Mutations in an antibody Fv directed at a DUF4258 domain-containing protein

The target is a DUF4258 domain-containing protein from the Microgenomates group.

Target sequence: MIIFSDHALEQNKKRKIPKKRIIETVRNPEEILDSFKGRKLTRKQFGNKILEVVTTAEGLNTIIITQYYLGGDYESKIRQKN

Starting Fv, numbered sequentially along each chain: VH: QVQLVQSGAEVKKPGASVKVSCKASGYTYDDLNISWVRQAPGQGLEWMGVIIPGEDPDYAQKLQGRVTMTTDTSTSTAYMELRSLRSDDTAVYYCARWIPIADDVWGQGTTVTVSS VL: DIQMTQSPSSLSASVGDRVTITCRASEDVSSGLSWYQQKPGKAPKLLIYAASKLQTGVPSRFSGSGSGTDFTLTISSLQPEDFATYYCQQYSETMTFGQGTKLEIK

Modelled complex:
Amino acid sequence: MIIFSDHALEQNKKRKIPKKRIIETVRNPEEILDSFKGRKLTRKQFGNKILEVVTTAEGLNTIIITQYYLGGDYESKIRQKN
Amino acid sequence: QVQLVQSGAEVKKPGASVKVSCKASGYTYDDLNISWVRQAPGQGLEWMGVIIPGEDPDYAQKLQGRVTMTTDTSTSTAYMELRSLRSDDTAVYYCARWIPIADDVWGQGTTVTVSS
Amino acid sequence: DIQMTQSPSSLSASVGDRVTITCRASEDVSSGLSWYQQKPGKAPKLLIYAASKLQTGVPSRFSGSGSGTDFTLTISSLQPEDFATYYCQQYSETMTFGQGTKLEIK
């Protein structure tokens, strides 16, 4: 199951990112990076913006910690091939 | 365009506390994710902790119980307080913006001297 | 906390040399590793994140590789401005730094 944390919901009051885009990014990411405390950063492009969703696992659940569109300085990082 | 400006140098006696501020400007998203890192004279970088809004801070095990990290979102300022100072706490203290994979922007550093 | 061990602690090299610096983690950190450059009296500067991804504005002569416990920073052709101290940092659990590698001009 995908579950939004209280922080993710609070931040999205200002950011107003469609939950559908957030869930799509978690389920069908174009890039996945490891982060602090076993978290994952999942990324997906929507138009000219890249959505980043920070997640952690809790049992079989995926918890969305926060979400935001990346600024211009992060867009070049996503397009680099590894 | 993101800038972190830290408070000025401090001189303290053993047993005292110090509180360093780190004011952020130019953020493209409004999360104030701040790492604190210190560097003793002639030594390497030592991670102290990170504060991510909506979460309790995570502190280095060595400093647990002596350090408090807070943020004030209304002023875009992070704070690090280190208590029960010892001479081996003499260091330059840095704040850095934690983007969830790196510390990409660093403050100028704050020198804290603890002298007996 | 995860221990990070850099090798060598210091090295001397000439402009144009290929330089490699290694970092070993005491536990698997997957790709949760970054590299920083620090010059005397200055704050560190991010070079590489996620083990191998080049930060914006960092010259392509810098590259990173590795996963798990063993990581390498490579400078393919050393330039005068590259003489500095280099640190790895894991960020899988807590965010510990290696002890640093001082790169000096020969």

All structures here are predicted, and every binding outcome is computed from them rather than measured.

1. The mutant combining VL G32->T and VL K53->R is expected to be a stronger binder and becomes the parent sequence. Where glycine makes no lasting contact, threonine rests against target D34 and S35. Arginine keeps the lysine's salt bridge to target E31 but gives up its contact with target L33, and VL Y49 leaves target K77. The threonine plausibly fills a gap beside the target strand, although neither mutation is tested alone.

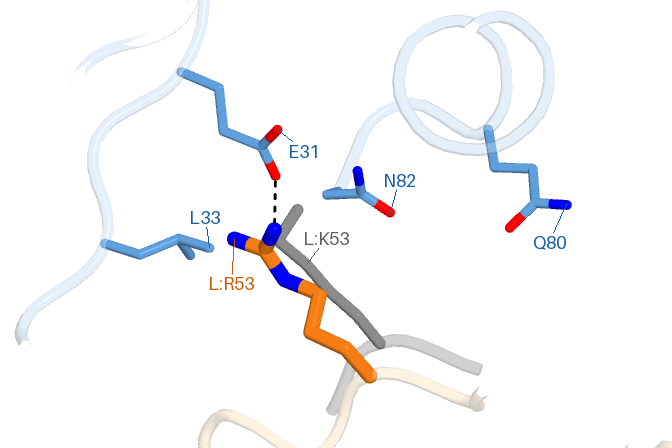
VL K53->R near target E31, L33, Q80 and N82, with the old side chain in gray, the new one in orange and target residues in blue. These views use one predicted model apiece and draw its polar contacts as dashes; the text goes by what most predictions agree on, which may be fewer bonds.

2. With VH I101->V, computed binding goes up, and the mutation is carried forward. Both side chains lie against target L33, so this CDR-H3 position keeps its hydrophobic contact with one carbon fewer. Elsewhere, VH D30 comes to rest on target Y68. The smaller residue may let the loops settle more comfortably, but the local contacts do not explain the gain.

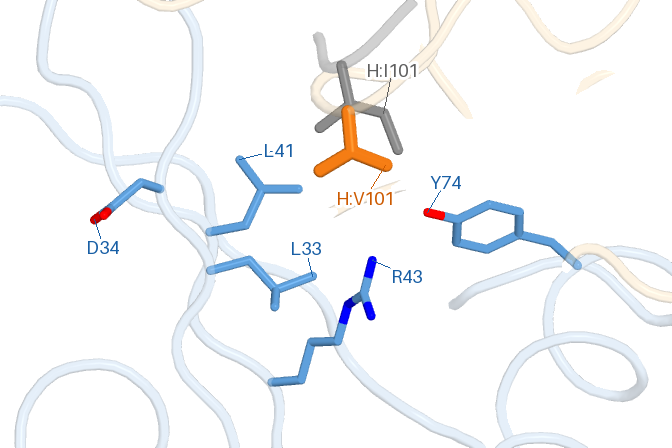
VH I101->V among target L33, D34, L41, R43 and Y74.

3. VH Y29->F is disfavored by the calculation and is dropped. The CDR-H1 tyrosine sits against target Y68, L70, G71 and Y74, whereas phenylalanine holds none of these contacts. Its neighbor VH D30 trades packing against target Y68 for a salt bridge to target K14. Since only a hydroxyl is removed, that group probably helps to seat the ring in this arrangement.

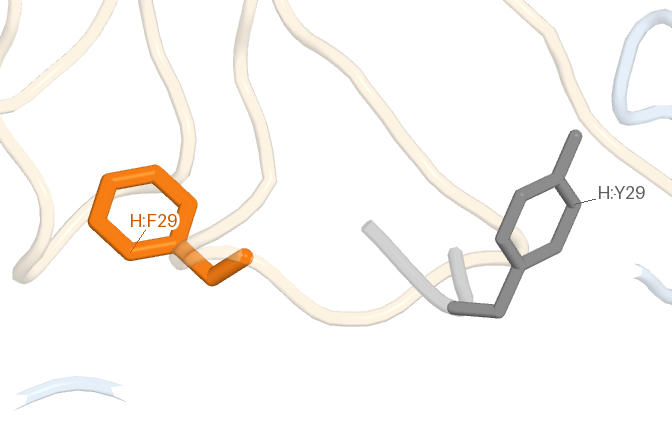
VH Y29->F, with the old binder laid onto the new pose and no target residue close enough to draw.

4. The calculation favors VH P100->W, which joins the parent sequence. The backbone hydrogen bond from this CDR-H3 position to target S35 persists. Proline, however, packs only against target L41, while tryptophan also reaches target R39, V54, I65 and T66. The large indole appears to cover a mostly nonpolar patch that proline leaves open. Meanwhile VH D30 moves back from target Y68 to its salt bridge with target K14.

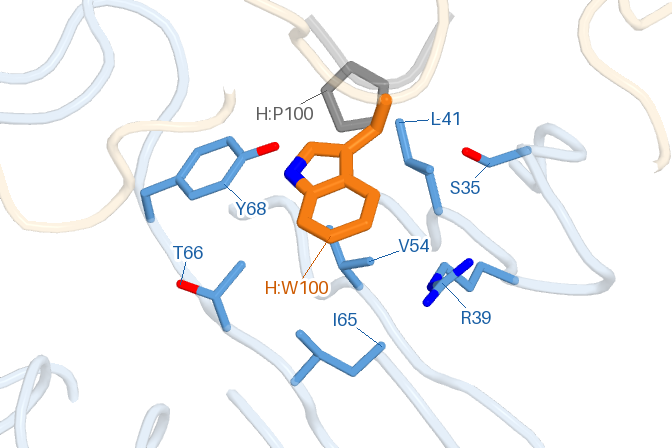
VH P100->W with target S35, R39, L41, V54, I65, T66 and Y68.

5. VL S30->G leaves computed binding essentially unchanged and is not kept. Removing the CDR-L1 hydroxyl costs a hydrogen bond to target D34, while VL R53 gains contact with target L33 and VL Y91 forms a backbone hydrogen bond with target F36. Either the serine's bond is worth little or these gains offset it.

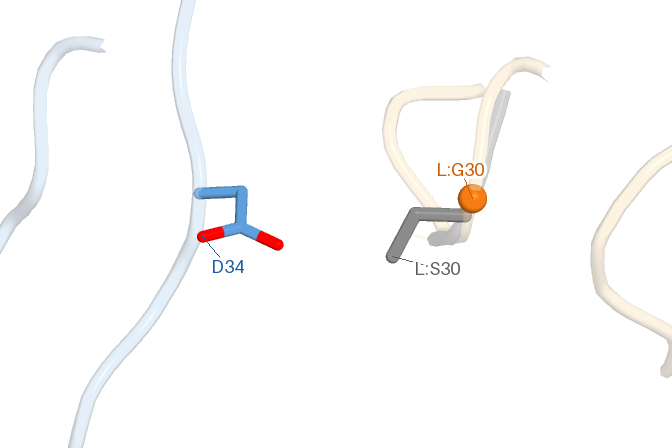
VL S30->G beside target D34.

6. Pairing VH Y29->F with VH D103->N makes no appreciable difference to the calculation, so the parent sequence stands. The Fv shifts on the target, but neither position has a persistent contact before or after. In this parent sequence VH Y29 is already disengaged, which may be why phenylalanine is tolerated here and not in mutant 3.

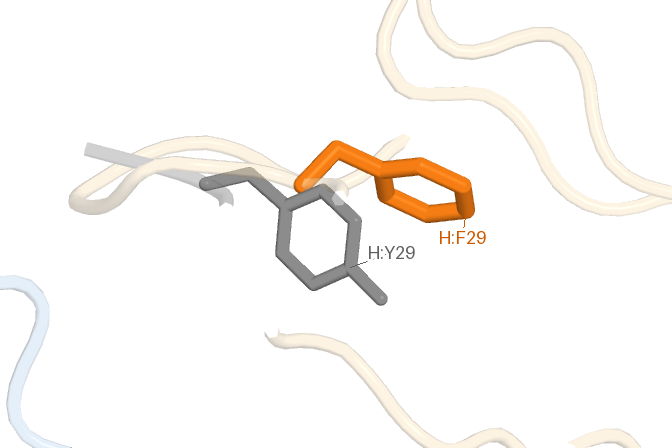
VH Y29->F, with no target residue near enough to be shown.

7. On its own, VH D103->N is neither favored nor disfavored by the calculation and is set aside. Neither residue engages the target from this CDR-H3 position, suggesting that its charge matters little. Elsewhere VL T32 meets target S35 and VL Y91 makes its backbone bond with target F36, without evident benefit.

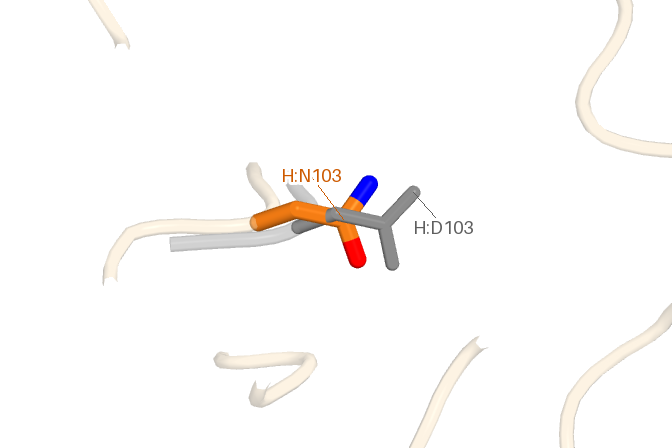
VH D103->N, with no target residue within drawing range.

8. The VH W100->M mutant is expected to be a weaker binder, and tryptophan stays. Methionine preserves the backbone bond to target S35 and the contact with target L41, but loses target R39, V54, I65 and T66. Hydrophobicity alone seems insufficient, as a slender, flexible chain cannot cover the surface of a broad ring.

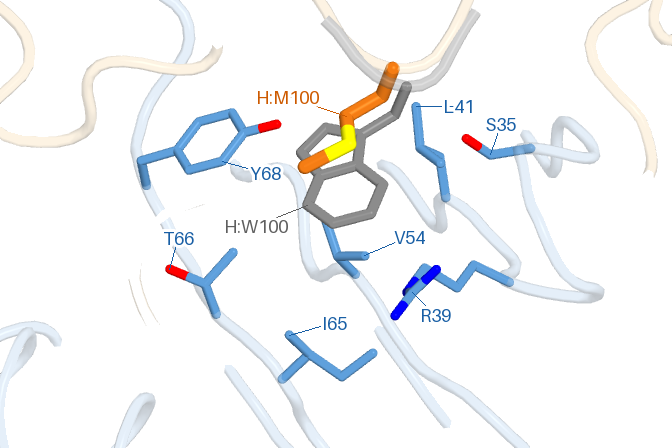
VH W100->M with target S35, R39, L41, V54, I65, T66 and Y68.

9. Computed binding goes down sharply with VH W100->S, which is discarded. Serine retains the same partners as methionine, target S35 and L41, so the contacts alone do not account for the larger penalty. A small polar side chain presumably leaves still more of the nonpolar patch uncovered.

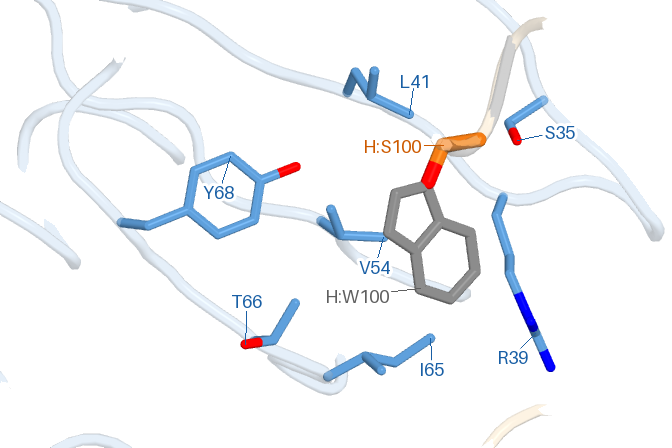
VH W100->S amid target S35, R39, L41, V54, I65, T66 and Y68.

10. VH R97->I together with VL Y49->R is expected to bind about as well as the parent sequence, and neither is adopted. VH position 97 exchanges a glancing contact with target E75 for one with target I78. In the VL framework, a tyrosine that grazes target L33 and R43 gives way to a positive charge near that same arginine. Any repulsion may be balanced by new contacts of VH D31 with target Q11 and VL R53 with target L33.

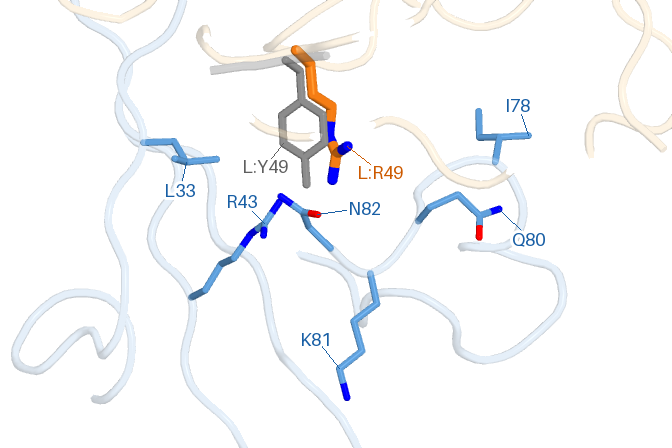
VL Y49->R near target L33, R43, I78, Q80, K81 and N82.

11. The calculation is indifferent to VH P53->Y, so proline remains. The CDR-H2 tyrosine turns a marginal approach to target H7 into real packing. An added aromatic contact at this helical residue thus appears to bring no net gain.

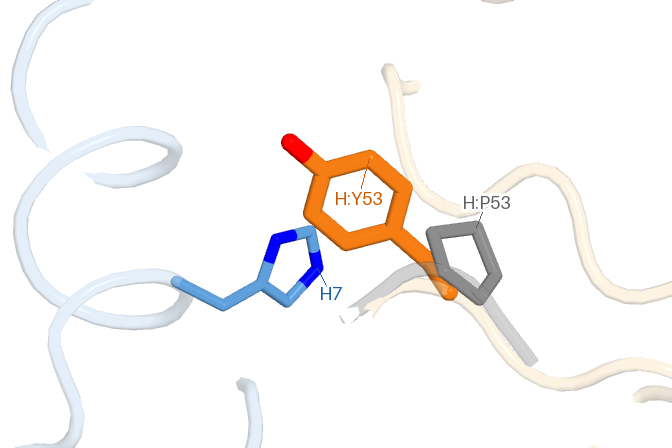
VH P53->Y next to target H7.

12. With VL L54->Y, computed binding holds level and the parent sequence is retained. The CDR-L2 leucine has no stable partner on the target, and tyrosine only brushes target R79, while VL R53 picks up target L33. The position seems too peripheral for a larger ring to matter.

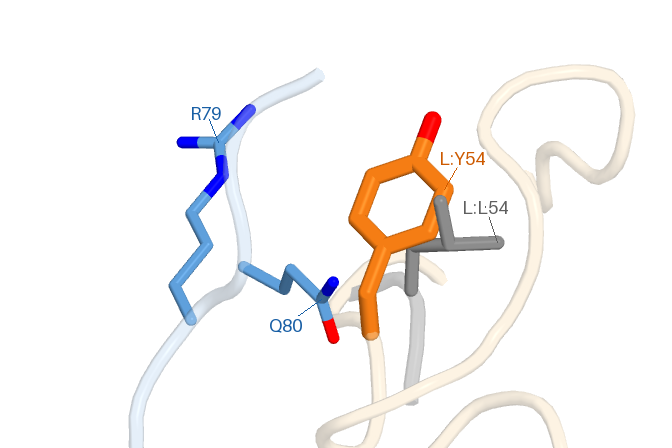
VL L54->Y with target R79 and Q80.

13. VL T94->P is neutral in the calculation and is not carried forward. Both residues only skim target F36 from CDR-L3. The Fv repositions, with VL E93 settling against target F36 and K37 and VL Y91 bonding to the target F36 backbone, but this arrangement is apparently no more favorable.

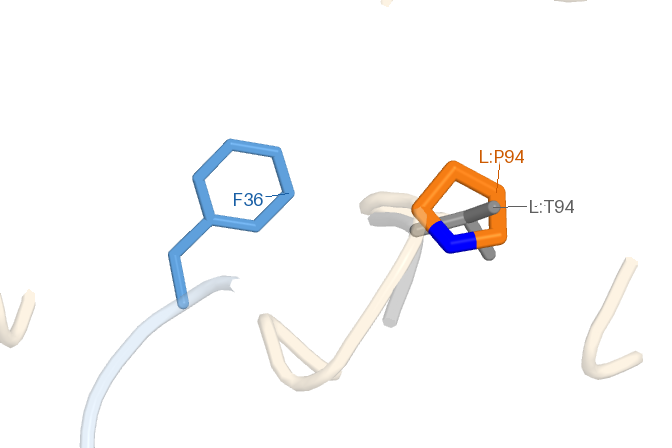
VL T94->P beside target F36.

14. Computed binding hardly moves with VL Y49->T, and tyrosine is kept. Threonine loses the faint contacts with target L33 and R43, and the backbone bond between VL Y91 and target F36 appears again. Together with mutant 10, this suggests that the framework ring contributes little.

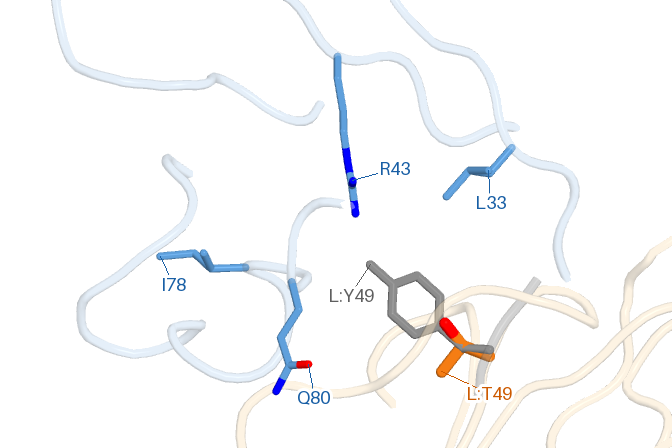
VL Y49->T near target L33, R43, I78 and Q80.

15. VH T28->L is favored by the calculation and enters the parent sequence. Threonine only grazes target D73 and leucine has no lasting contact, but the adjacent VH Y29 returns to target Y68, L70 and G71. In exchange, VH D30 loses its salt bridge to target K14, VH D58 its contact with target F36, and VH W100 its contact with target I65. The benefit is probably indirect, arising from a CDR-H1 conformation that seats the tyrosine.

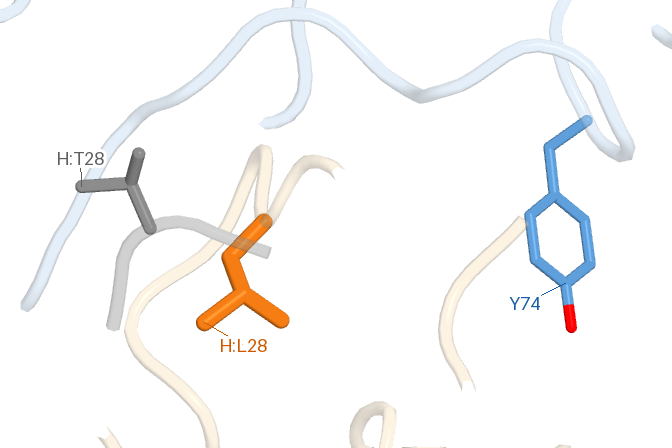
VH T28->L with target Y74.

16. The VL S92->N mutant is expected to be a comparable binder, and serine stays. This CDR-L3 position bonds to target K37 from backbone to backbone, which likely explains why either side chain serves. Nearby, target F36 gains contact with VH D58 and loses it with VH W100.

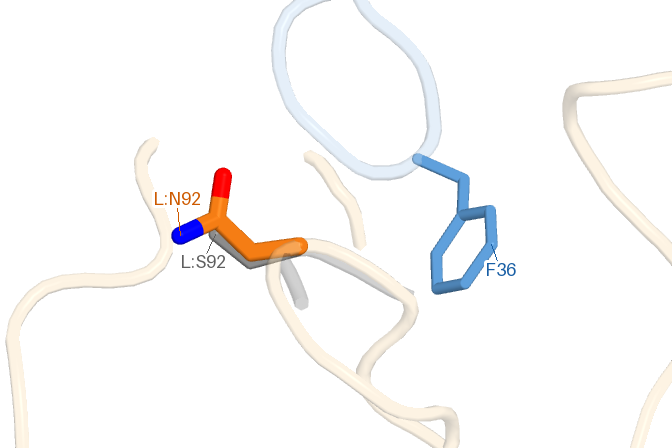
VL S92->N near target F36.

17. The combination of VH D31->P and VL Y91->L is strongly disfavored by the calculation and is rejected. The aspartate forms a salt bridge with target R15, hydrogen bonds to target H7 and T66, and lies against target Q11 and T66. Proline merely rests against target H7 and Q11. Leucine loses the tyrosine's packing against target S35 and its backbone bond with target F36. VH I52 and W100 also lose packing against target F36 and S35, respectively. CDR-H1 rearranges without rescuing the mutant: VH D30 swaps its backbone bond to target R15 for a salt bridge, the VH Y29 backbone bonds to that arginine, and VH Y27 bonds to the target Y69 backbone. Loss of the aspartate's polar network is a plausible cause, but the two mutations cannot be separated.

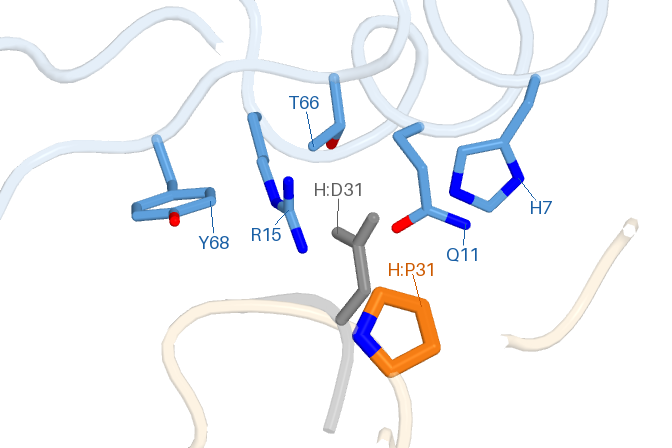
VH D31->P among target H7, Q11, R15, T66 and Y68.

The best design is mutant 15, which carries VH T28->L, P100->W and I101->V with VL G32->T and K53->R. It is expected to be a far stronger binder than the starting Fv, and its interface is predicted with confidence.

Final sequence: VH: QVQLVQSGAEVKKPGASVKVSCKASGYLYDDLNISWVRQAPGQGLEWMGVIIPGEDPDYAQKLQGRVTMTTDTSTSTAYMELRSLRSDDTAVYYCARWIWVADDVWGQGTTVTVSS VL: DIQMTQSPSSLSASVGDRVTITCRASEDVSSTLSWYQQKPGKAPKLLIYAASRLQTGVPSRFSGSGSGTDFTLTISSLQPEDFATYYCQQYSETMTFGQGTKLEIK

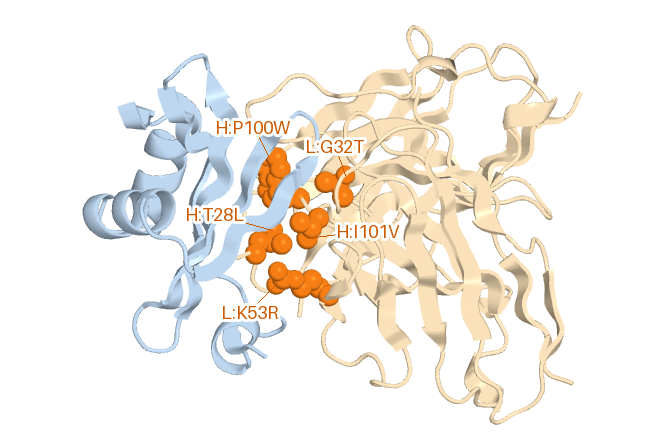
The whole final complex, with the target in pale blue, the binder in pale orange and side chains that differ from the start as orange spheres.

Against this target, the predictions favor a binder that covers the nonpolar face of the strands and surrounds it with polar contacts. The clearest preference is for a large aromatic residue at VH 100, where tryptophan spans target S35, F36, R39, L41 and V54. Beside it, valine is preferred to isoleucine at VH 101 against target L33, while the hydrophobic VH V50, VH I52 and VL M95 gather around target F36. In CDR-H1, the predictions favor tyrosine at VH 29 against target Y68, L70 and G71, with leucine at VH 28.

The modelled charge pairs are VH D31 with target R15, VH E55 with target R39, VH D58 with target K37, and VL R53 with target E31. VL T32 and R53 are supported only as a pair, as is the retention of VH D31 and VL Y91. The changes to avoid are shrinking VH W100, removing the hydroxyl from an engaged VH Y29, and placing proline at VH 31 together with leucine at VL 91. The mutations tried at VH 53, 97 and 103 and at VL 30, 49, 54, 92 and 94 offer no predicted advantage, even where they add contacts.